# Substitutions in a nanobody against a Vibrionales oxidoreductase domain protein

The starting design is a 126-residue nanobody, modelled with all three complementarity-determining regions (CDRs) against a largely loop-built surface of its target, an oxidoreductase molybdopterin-binding domain-containing protein from Vibrionales. All structures and binding outcomes here are computed, so experiments might show something different.

Target sequence: MLMKLRTSVVWLLFCTFANVNSALANRLNLALSCEHSTTISRQELMNQFPVTSFTTHLPWDAEPAKFSGVKVSDLTALFAPQKPKILYFSALNEFRASIEVNDLVEYQPIIAYSINGDAISIRKRGPFMLLYDLDKFPHLNVPEYHNKMIWQINEVSIEECE

Starting design: QVQLQESGGGLVQAGGSLRLSCAASGRTSSIWAMGWYRQAPGKEREFVATIYPSTMTYYADSVKGRFTISRDNAKNTVYLQMNSLKPEDTAVYYCAASTRPGPGFKPDDEGKYDYWGQGTQVTVSS

This is the structural model for those sequences.
């Protein structure tokens, strides 16, 4: 109801750009095409998908941690009926990475939304991180895969938009 | 601010060994990756080795199997054990540190390192 009273203000904000605030920064944008997107929250991900967890060492951390999130393979259900071959991920600082679908089958990477049971603060690496279980698949512990494991993810897309 | 001080350079015969040290001081808590680069006379500075906080290591192909990088976090010190030294290993060896963790770091891209030592000379005679 309040959103309807602010239709012209929302229209004005839409014309300038998506104004990211704390509430929007805690959501993952799902770009179904370059012109059409929707969002999903951490809580919605936890409610809609099985939790996947693993304990692993990341190259940037001296100590291992337990990471929990949604498998990227499970997340692809949100793009149905489309079956992309590559998924594109963008961070808040506009850093980008891509994952080929074959990695989803073989390595089961996750979009992590918790570290050791706690939500991931945006000021550090949150709210979402793309992670592989490097302890389980140690041959992925190389710069190529480190560059795929981006922090502060705010968007997943099936198209590379310009 | 971080300061890096190398030591352990010198003259050694081919086939010999040297151990370089790099002590970090200042705001060392901001350092996450440390490595070694080297520069021979008239050549570009080149990557040698990097060690991550997880103790994962990376080596240039030219030194793989002969050089070993290690770190002592309690001393904020990184070591380069150089074995089976060759005359072509003759160079000034520089310690480097990165304070920018995360995706996009490439150990063989010197632009990814924020702090550099003054260098230590290693000379391998035939």

Numbering is sequential along each chain and follows no antibody scheme. The binder's Trp32 and Pro53 rest against target Trp60, while its Tyr52 and Ser54 meet target Pro59. Binder Met56 lies against target Asn141 and His146, and binder Tyr58 and Pro107 touch target Pro143. CDR3 residues 101 to 104 cover a patch that includes target Trp60, Phe95, Asn147 and Trp151.

## Step 1: leucine in place of Pro53

With leucine in place of Pro53 in CDR2, predicted binding is far looser than in the starting design. Proline lies against target Trp60, whereas the variant cannot be placed reliably. The loop may depend on proline's compact ring, which restricts the backbone.

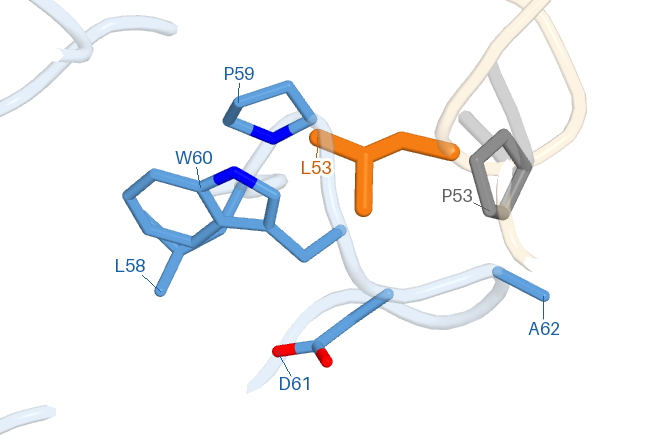
Leucine (orange) in place of Pro53 (gray), overlaid on the earlier pose, with target Pro59, Trp60 and Ala62 (blue). Here and below, any dashes link polar atoms that lie close in one sampled model; a bond that most other predictions lack is treated as absent in the text.

## Step 2: arginine in place of Gly102

The complex with arginine in place of Gly102 is predicted to hold much less tightly than the starting one. This CDR3 glycine hydrogen-bonds through its backbone to target Trp60. No dependable arrangement emerges with arginine, perhaps because so close an approach leaves little room for a side chain.

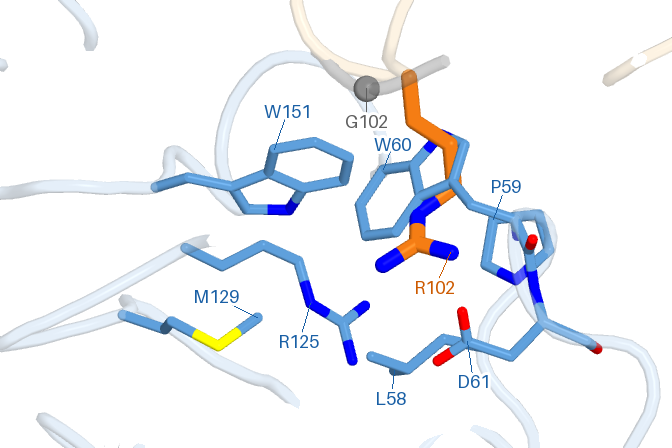
Arginine in place of Gly102, overlaid on the earlier pose, with target Trp60, Arg125 and Trp151.

## Step 3: tryptophan in place of Pro53

The mutant with tryptophan in place of Pro53 is expected to bind less avidly than the starting design. Its position on the target is uncertain. An indole could in principle stack with target Trp60, but it apparently does not make up for losing proline.

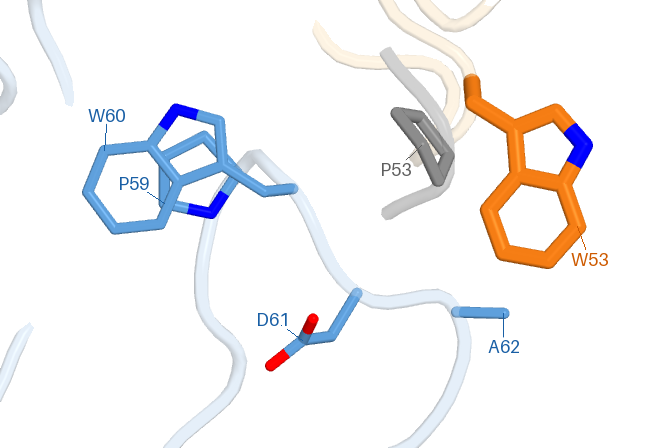
Tryptophan in place of Pro53, with target Pro59 through Ala62.

## Step 4: tyrosine in place of Trp32

Tyrosine in place of Trp32 in CDR1 gives looser predicted binding than the starting design. Tryptophan contacts target Trp60, but the variant has no clear placement. Keeping an aromatic ring here seems insufficient to preserve the fit.

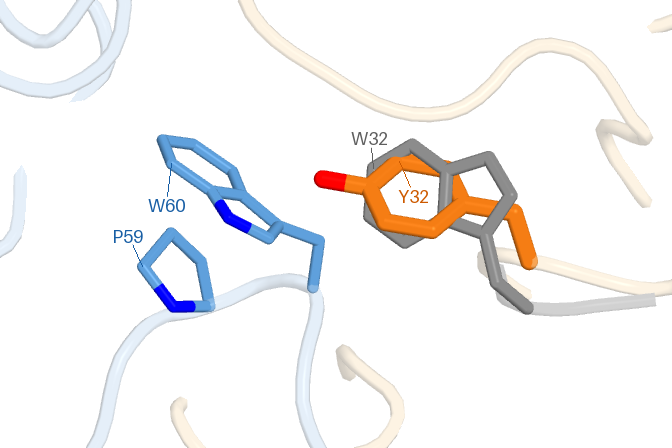
Tyrosine in place of Trp32, with target Pro59 and Trp60.

## Step 5: threonine in place of Pro101

With threonine in place of Pro101, the modelled complex is less tight than the starting one. Proline sits against target Trp151, while threonine's contacts remain unresolved. A polar, less constrained residue may unsettle this stretch of CDR3.

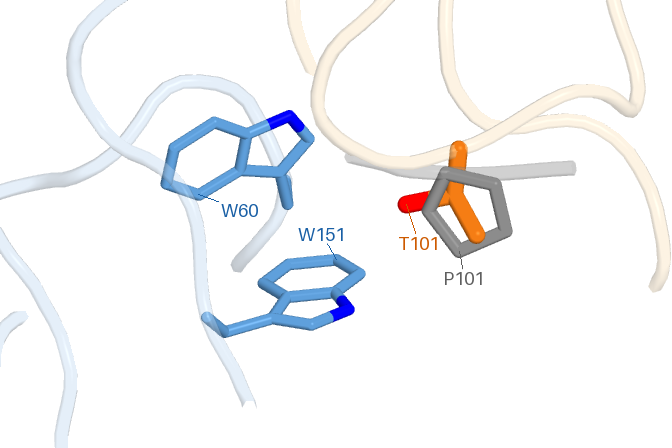
Threonine in place of Pro101, with target Trp60 and Trp151.

## Step 6: glutamate in place of Ser54

The mutant with glutamate in place of Ser54 is expected to bind far less avidly than the starting design. The small CDR2 serine fits against target Pro59, and the variant finds no convincing position. Added length, charge or both could be responsible.

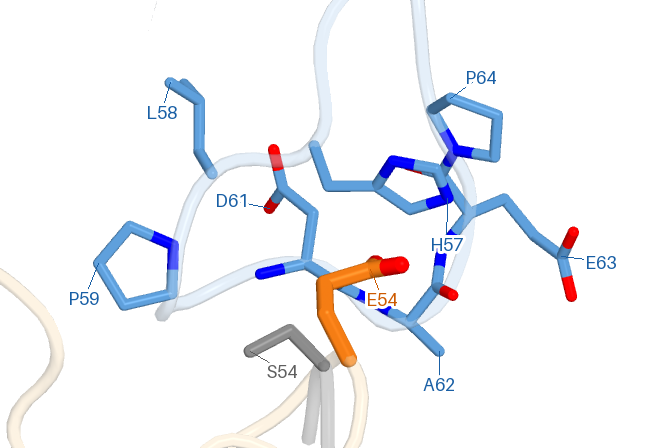
Glutamate in place of Ser54, overlaid on the earlier pose, with target Pro59, Asp61 and Glu63.

## Step 7: asparagine in place of Ser54

Asparagine in place of Ser54 makes predicted binding far looser than in the starting design. Serine's contact with target Pro59 gives way to an uncertain arrangement. Since asparagine is neutral, charge alone is unlikely to explain this position's sensitivity.

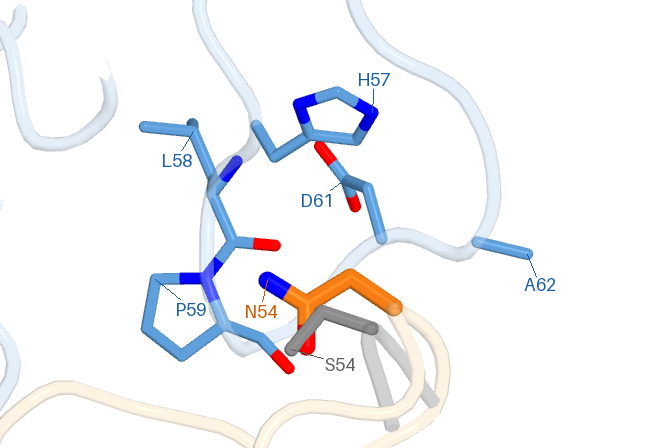
Asparagine in place of Ser54, with target His57, Pro59 and Asp61.

## Step 8: aspartate in place of Ser54

The complex with aspartate in place of Ser54 is computed to be much weaker than the starting one. Its geometry is again unreliable. Glutamate, asparagine and aspartate are all larger than serine, which suggests limited space beside target Pro59.

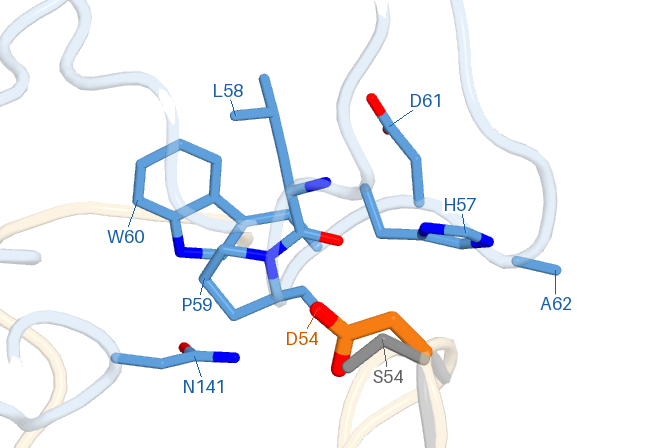
Aspartate in place of Ser54, overlaid on the earlier pose, with target Pro59, Asp61 and Asn141.

## Step 9: tyrosine in place of Pro53

With tyrosine in place of Pro53, the nanobody is expected to bind far less avidly than the starting design. No trustworthy contact replaces proline's with target Trp60. The larger tryptophan costs less, so bulk alone does not explain the losses here.

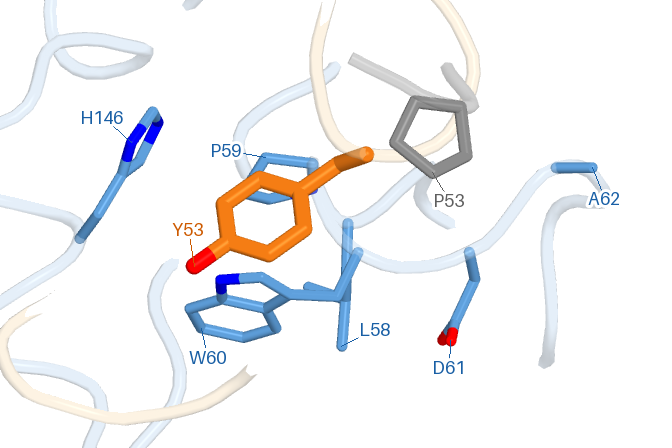
Tyrosine in place of Pro53, overlaid on the earlier pose, with target Pro59, Trp60 and His146.

## Step 10: isoleucine in place of Pro107

Isoleucine in place of Pro107 leaves predicted binding far looser than in the starting design. This CDR3 proline meets Pro143 in a target helix, and the variant lacks a well-defined binding mode. Isoleucine is also nonpolar, so ring shape or backbone restraint probably matters.

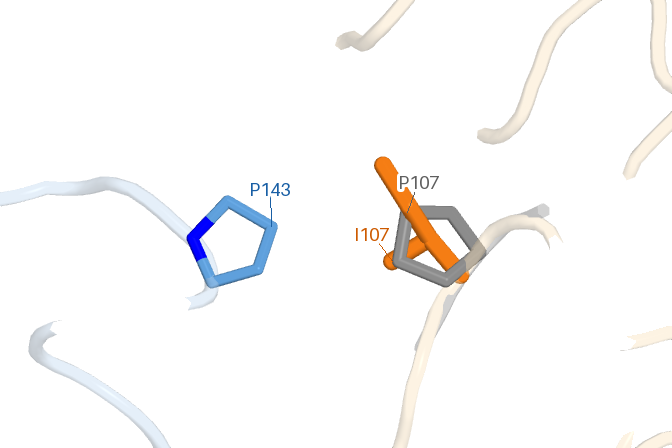
Isoleucine in place of Pro107, overlaid on the earlier pose, with target Pro143.

## Step 11: leucine in place of Pro101

The complex with leucine in place of Pro101 is predicted to hold less tightly than the starting one. Whether leucine keeps proline's contact with target Trp151 is unclear. Both polar and nonpolar replacements lose ground, pointing to a role for proline's geometry.

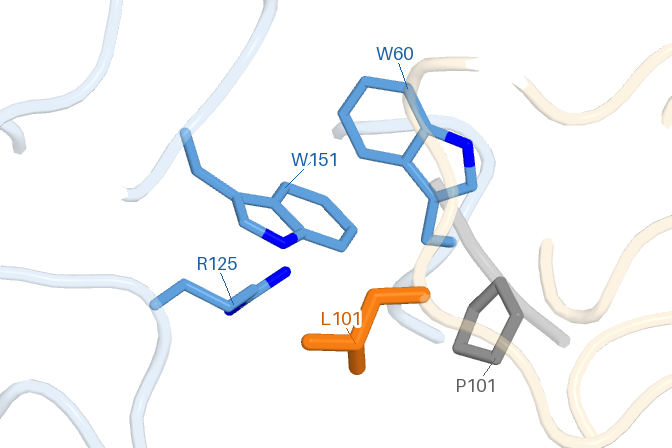
Leucine in place of Pro101, with target Trp60, Arg125 and Trp151.

## Step 12: threonine in place of Met56

The mutant with threonine in place of Met56 is expected to bind more avidly than the starting design, and it becomes the best design so far. In CDR2, methionine lies against target Asn141 and His146. Threonine gives up the histidine contact but still touches the asparagine and now hydrogen-bonds to it. Binder Ser54 also gains a backbone-to-backbone hydrogen bond with target Pro59. A short hydroxyl-bearing side chain plausibly suits this polar spot and lets the loop settle.

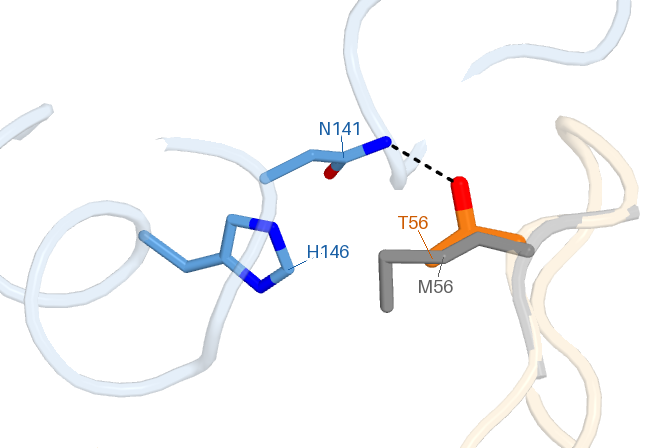
Threonine in place of Met56, with target Asn141 and His146.

## Step 13: glutamate in place of Gly104

Glutamate in place of Gly104 gives far tighter predicted binding than the best design so far, and is carried forward with Thr56. Glycine's backbone hydrogen-bonds to target Asn147. Glutamate instead bonds to target Asn93 and lies against target Phe95, as befits a polar tip on a nonpolar stem.

The backbones of binder Pro103 and Phe105 now bond to target Asn147, and binder Gly102 makes a backbone bond to target Trp60, a pairing also seen at the start. The gain may therefore reflect both the new side chain and a better-seated CDR3.

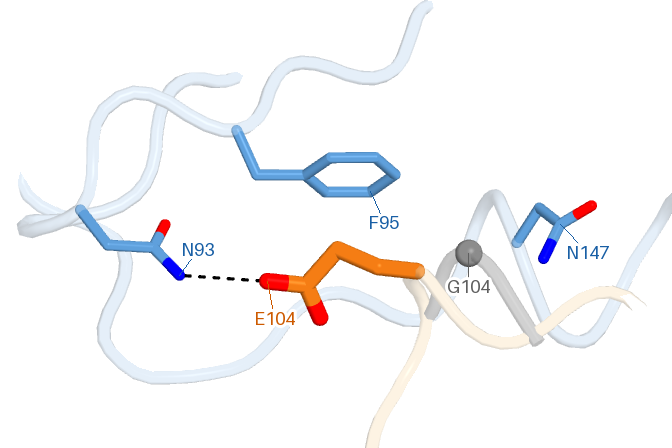
Glutamate in place of Gly104, with target Asn93, Phe95 and Asn147.

## Step 14: asparagine in place of Trp32

With asparagine in place of Trp32, the modelled complex is much tighter than that of the best design so far, and the substitution joins Thr56 and Glu104. Tryptophan only rests against target Trp60, whereas asparagine also hydrogen-bonds to its backbone. Binder Tyr52 and Pro101 gain contact with that tryptophan as binder Pro103 loses it, and binder Pro53 reaches target Ala62. The smaller amide may let neighbouring residues close around target Trp60.

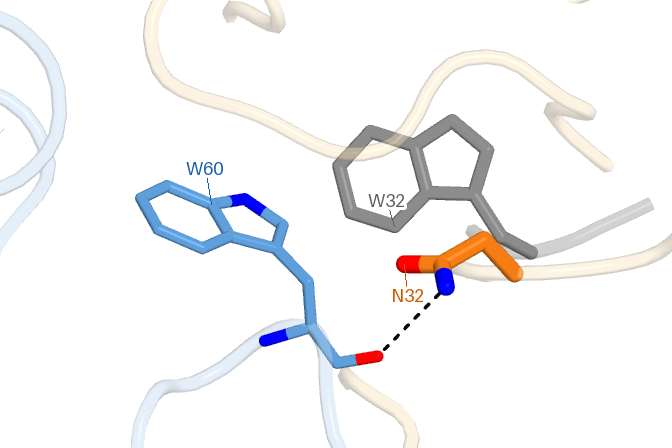
Asparagine in place of Trp32, with target Trp60.

## Step 15: glycine in place of Pro103

The mutant with glycine in place of Pro103 is expected to bind far less avidly than the best design so far. Proline nestles among target Phe95, Asn147, Met149, Ile150 and Trp151, with a backbone bond to the asparagine. The variant cannot be positioned with confidence. Glycine probably leaves this largely hydrophobic patch unfilled and makes CDR3 more flexible.

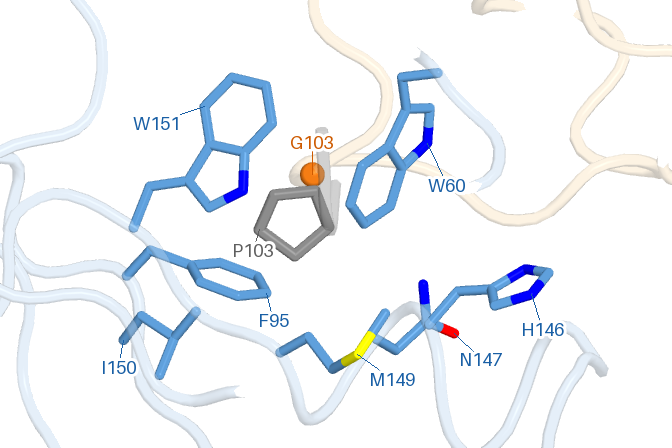
Glycine in place of Pro103, overlaid on the earlier pose, with target Phe95, Asn147, Met149 and Trp151.

## Step 16: valine in place of Pro53

Valine in place of Pro53 gives looser predicted binding than the best design so far. Valine keeps proline's contacts with target Trp60 and Ala62, adds target Asp61, and forms a backbone-to-backbone bond with target Pro59.

However, binder Asn32 loses its hydrogen bond to target Trp60, and binder Pro101 loses contact with the same residue. Binder Pro103 regains that tryptophan but leaves target Phe95. The disturbance elsewhere appears to outweigh the local gains.

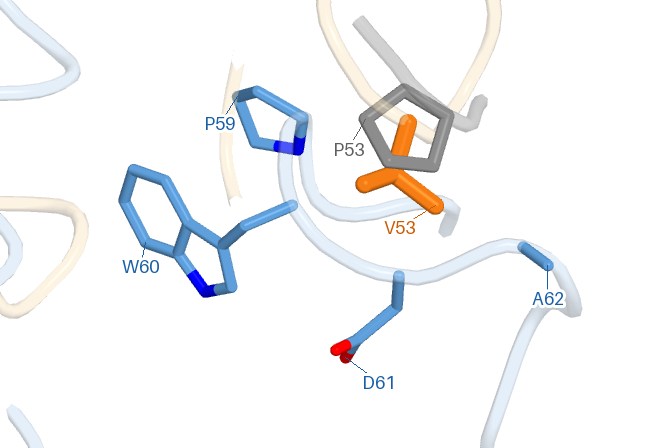
Valine in place of Pro53, with target Pro59 through Ala62.

## Step 17: glycine in place of Ser54

The complex with glycine in place of Ser54 is computed to be less tight than that of the best design so far. Glycine keeps the backbone-to-backbone bond with target Pro59 and adds one with target Asp61, but serine's side-chain bond and packing with that proline disappear. Binder Pro53 also leaves target Ala62. New contacts from binder Thr56 to target Pro59 and binder Pro103 to target Trp60 apparently do not compensate, suggesting that serine's hydroxyl matters alongside its small size.

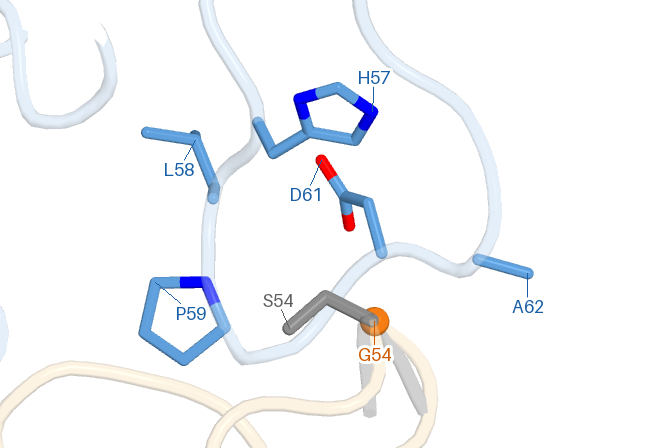
Glycine in place of Ser54, with target Pro59, Asp61 and Ala62.

## Step 18: valine in place of Tyr52

The mutant with valine in place of Tyr52 is expected to bind far less avidly than the best design so far. This CDR2 tyrosine spans target Pro59, Trp60 and His146, while the variant has no reliable placement. Valine is probably too short to bridge them.

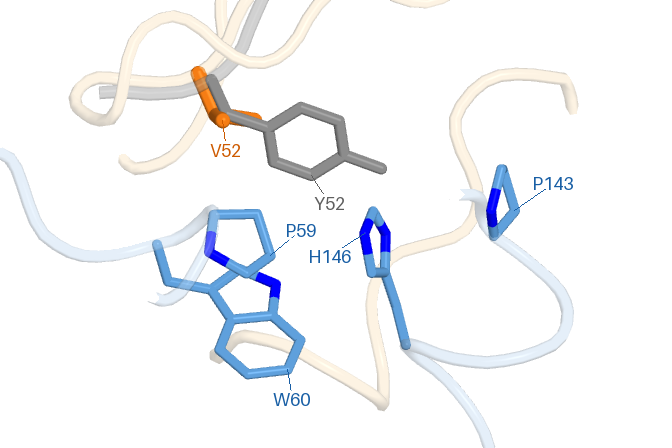
Valine in place of Tyr52, overlaid on the earlier pose, with target Pro59, Trp60 and His146.

## The design with Asn32, Thr56 and Glu104

The best design overall carries asparagine in place of Trp32, threonine in place of Met56 and glutamate in place of Gly104. Its interface is confidently modelled, and its predicted binding is far tighter than the starting design's.

Final design: QVQLQESGGGLVQAGGSLRLSCAASGRTSSINAMGWYRQAPGKEREFVATIYPSTTTYYADSVKGRFTISRDNAKNTVYLQMNSLKPEDTAVYYCAASTRPGPEFKPDDEGKYDYWGQGTQVTVSS

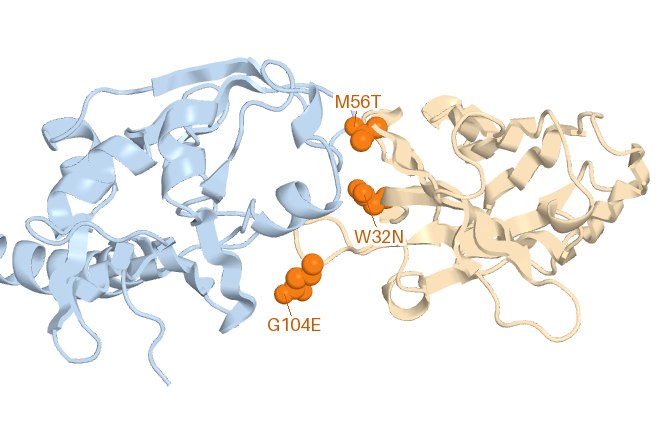
The final complex, with the target pale blue, the binder pale orange and the substituted side chains as orange spheres.

## What this target wants from a binder

Around the target's Pro59–Trp60 loop, the predictions favor a close fit with hydrogen bonds to its backbone. On the binder, that means a small amide at 32, an aromatic ring at 52, proline at 53 and serine at 54. Threonine at 56 supplies a polar partner for target Asn141.

In CDR3, they favor Pro101 against target Trp60 and Trp151, glycine at 102, Pro103 in the hydrophobic patch and Pro107 against target Pro143. Binder Tyr58 shares that last contact but is untested. Glutamate at 104 reaches target Asn93 and Phe95 while the neighbouring backbone engages target Asn147.

The predictions argue against replacing the binder's interface prolines, even with hydrophobic residues, and against shortening Tyr52, enlarging Ser54 or removing its hydroxyl, or putting a bulky side chain at 32 or 102.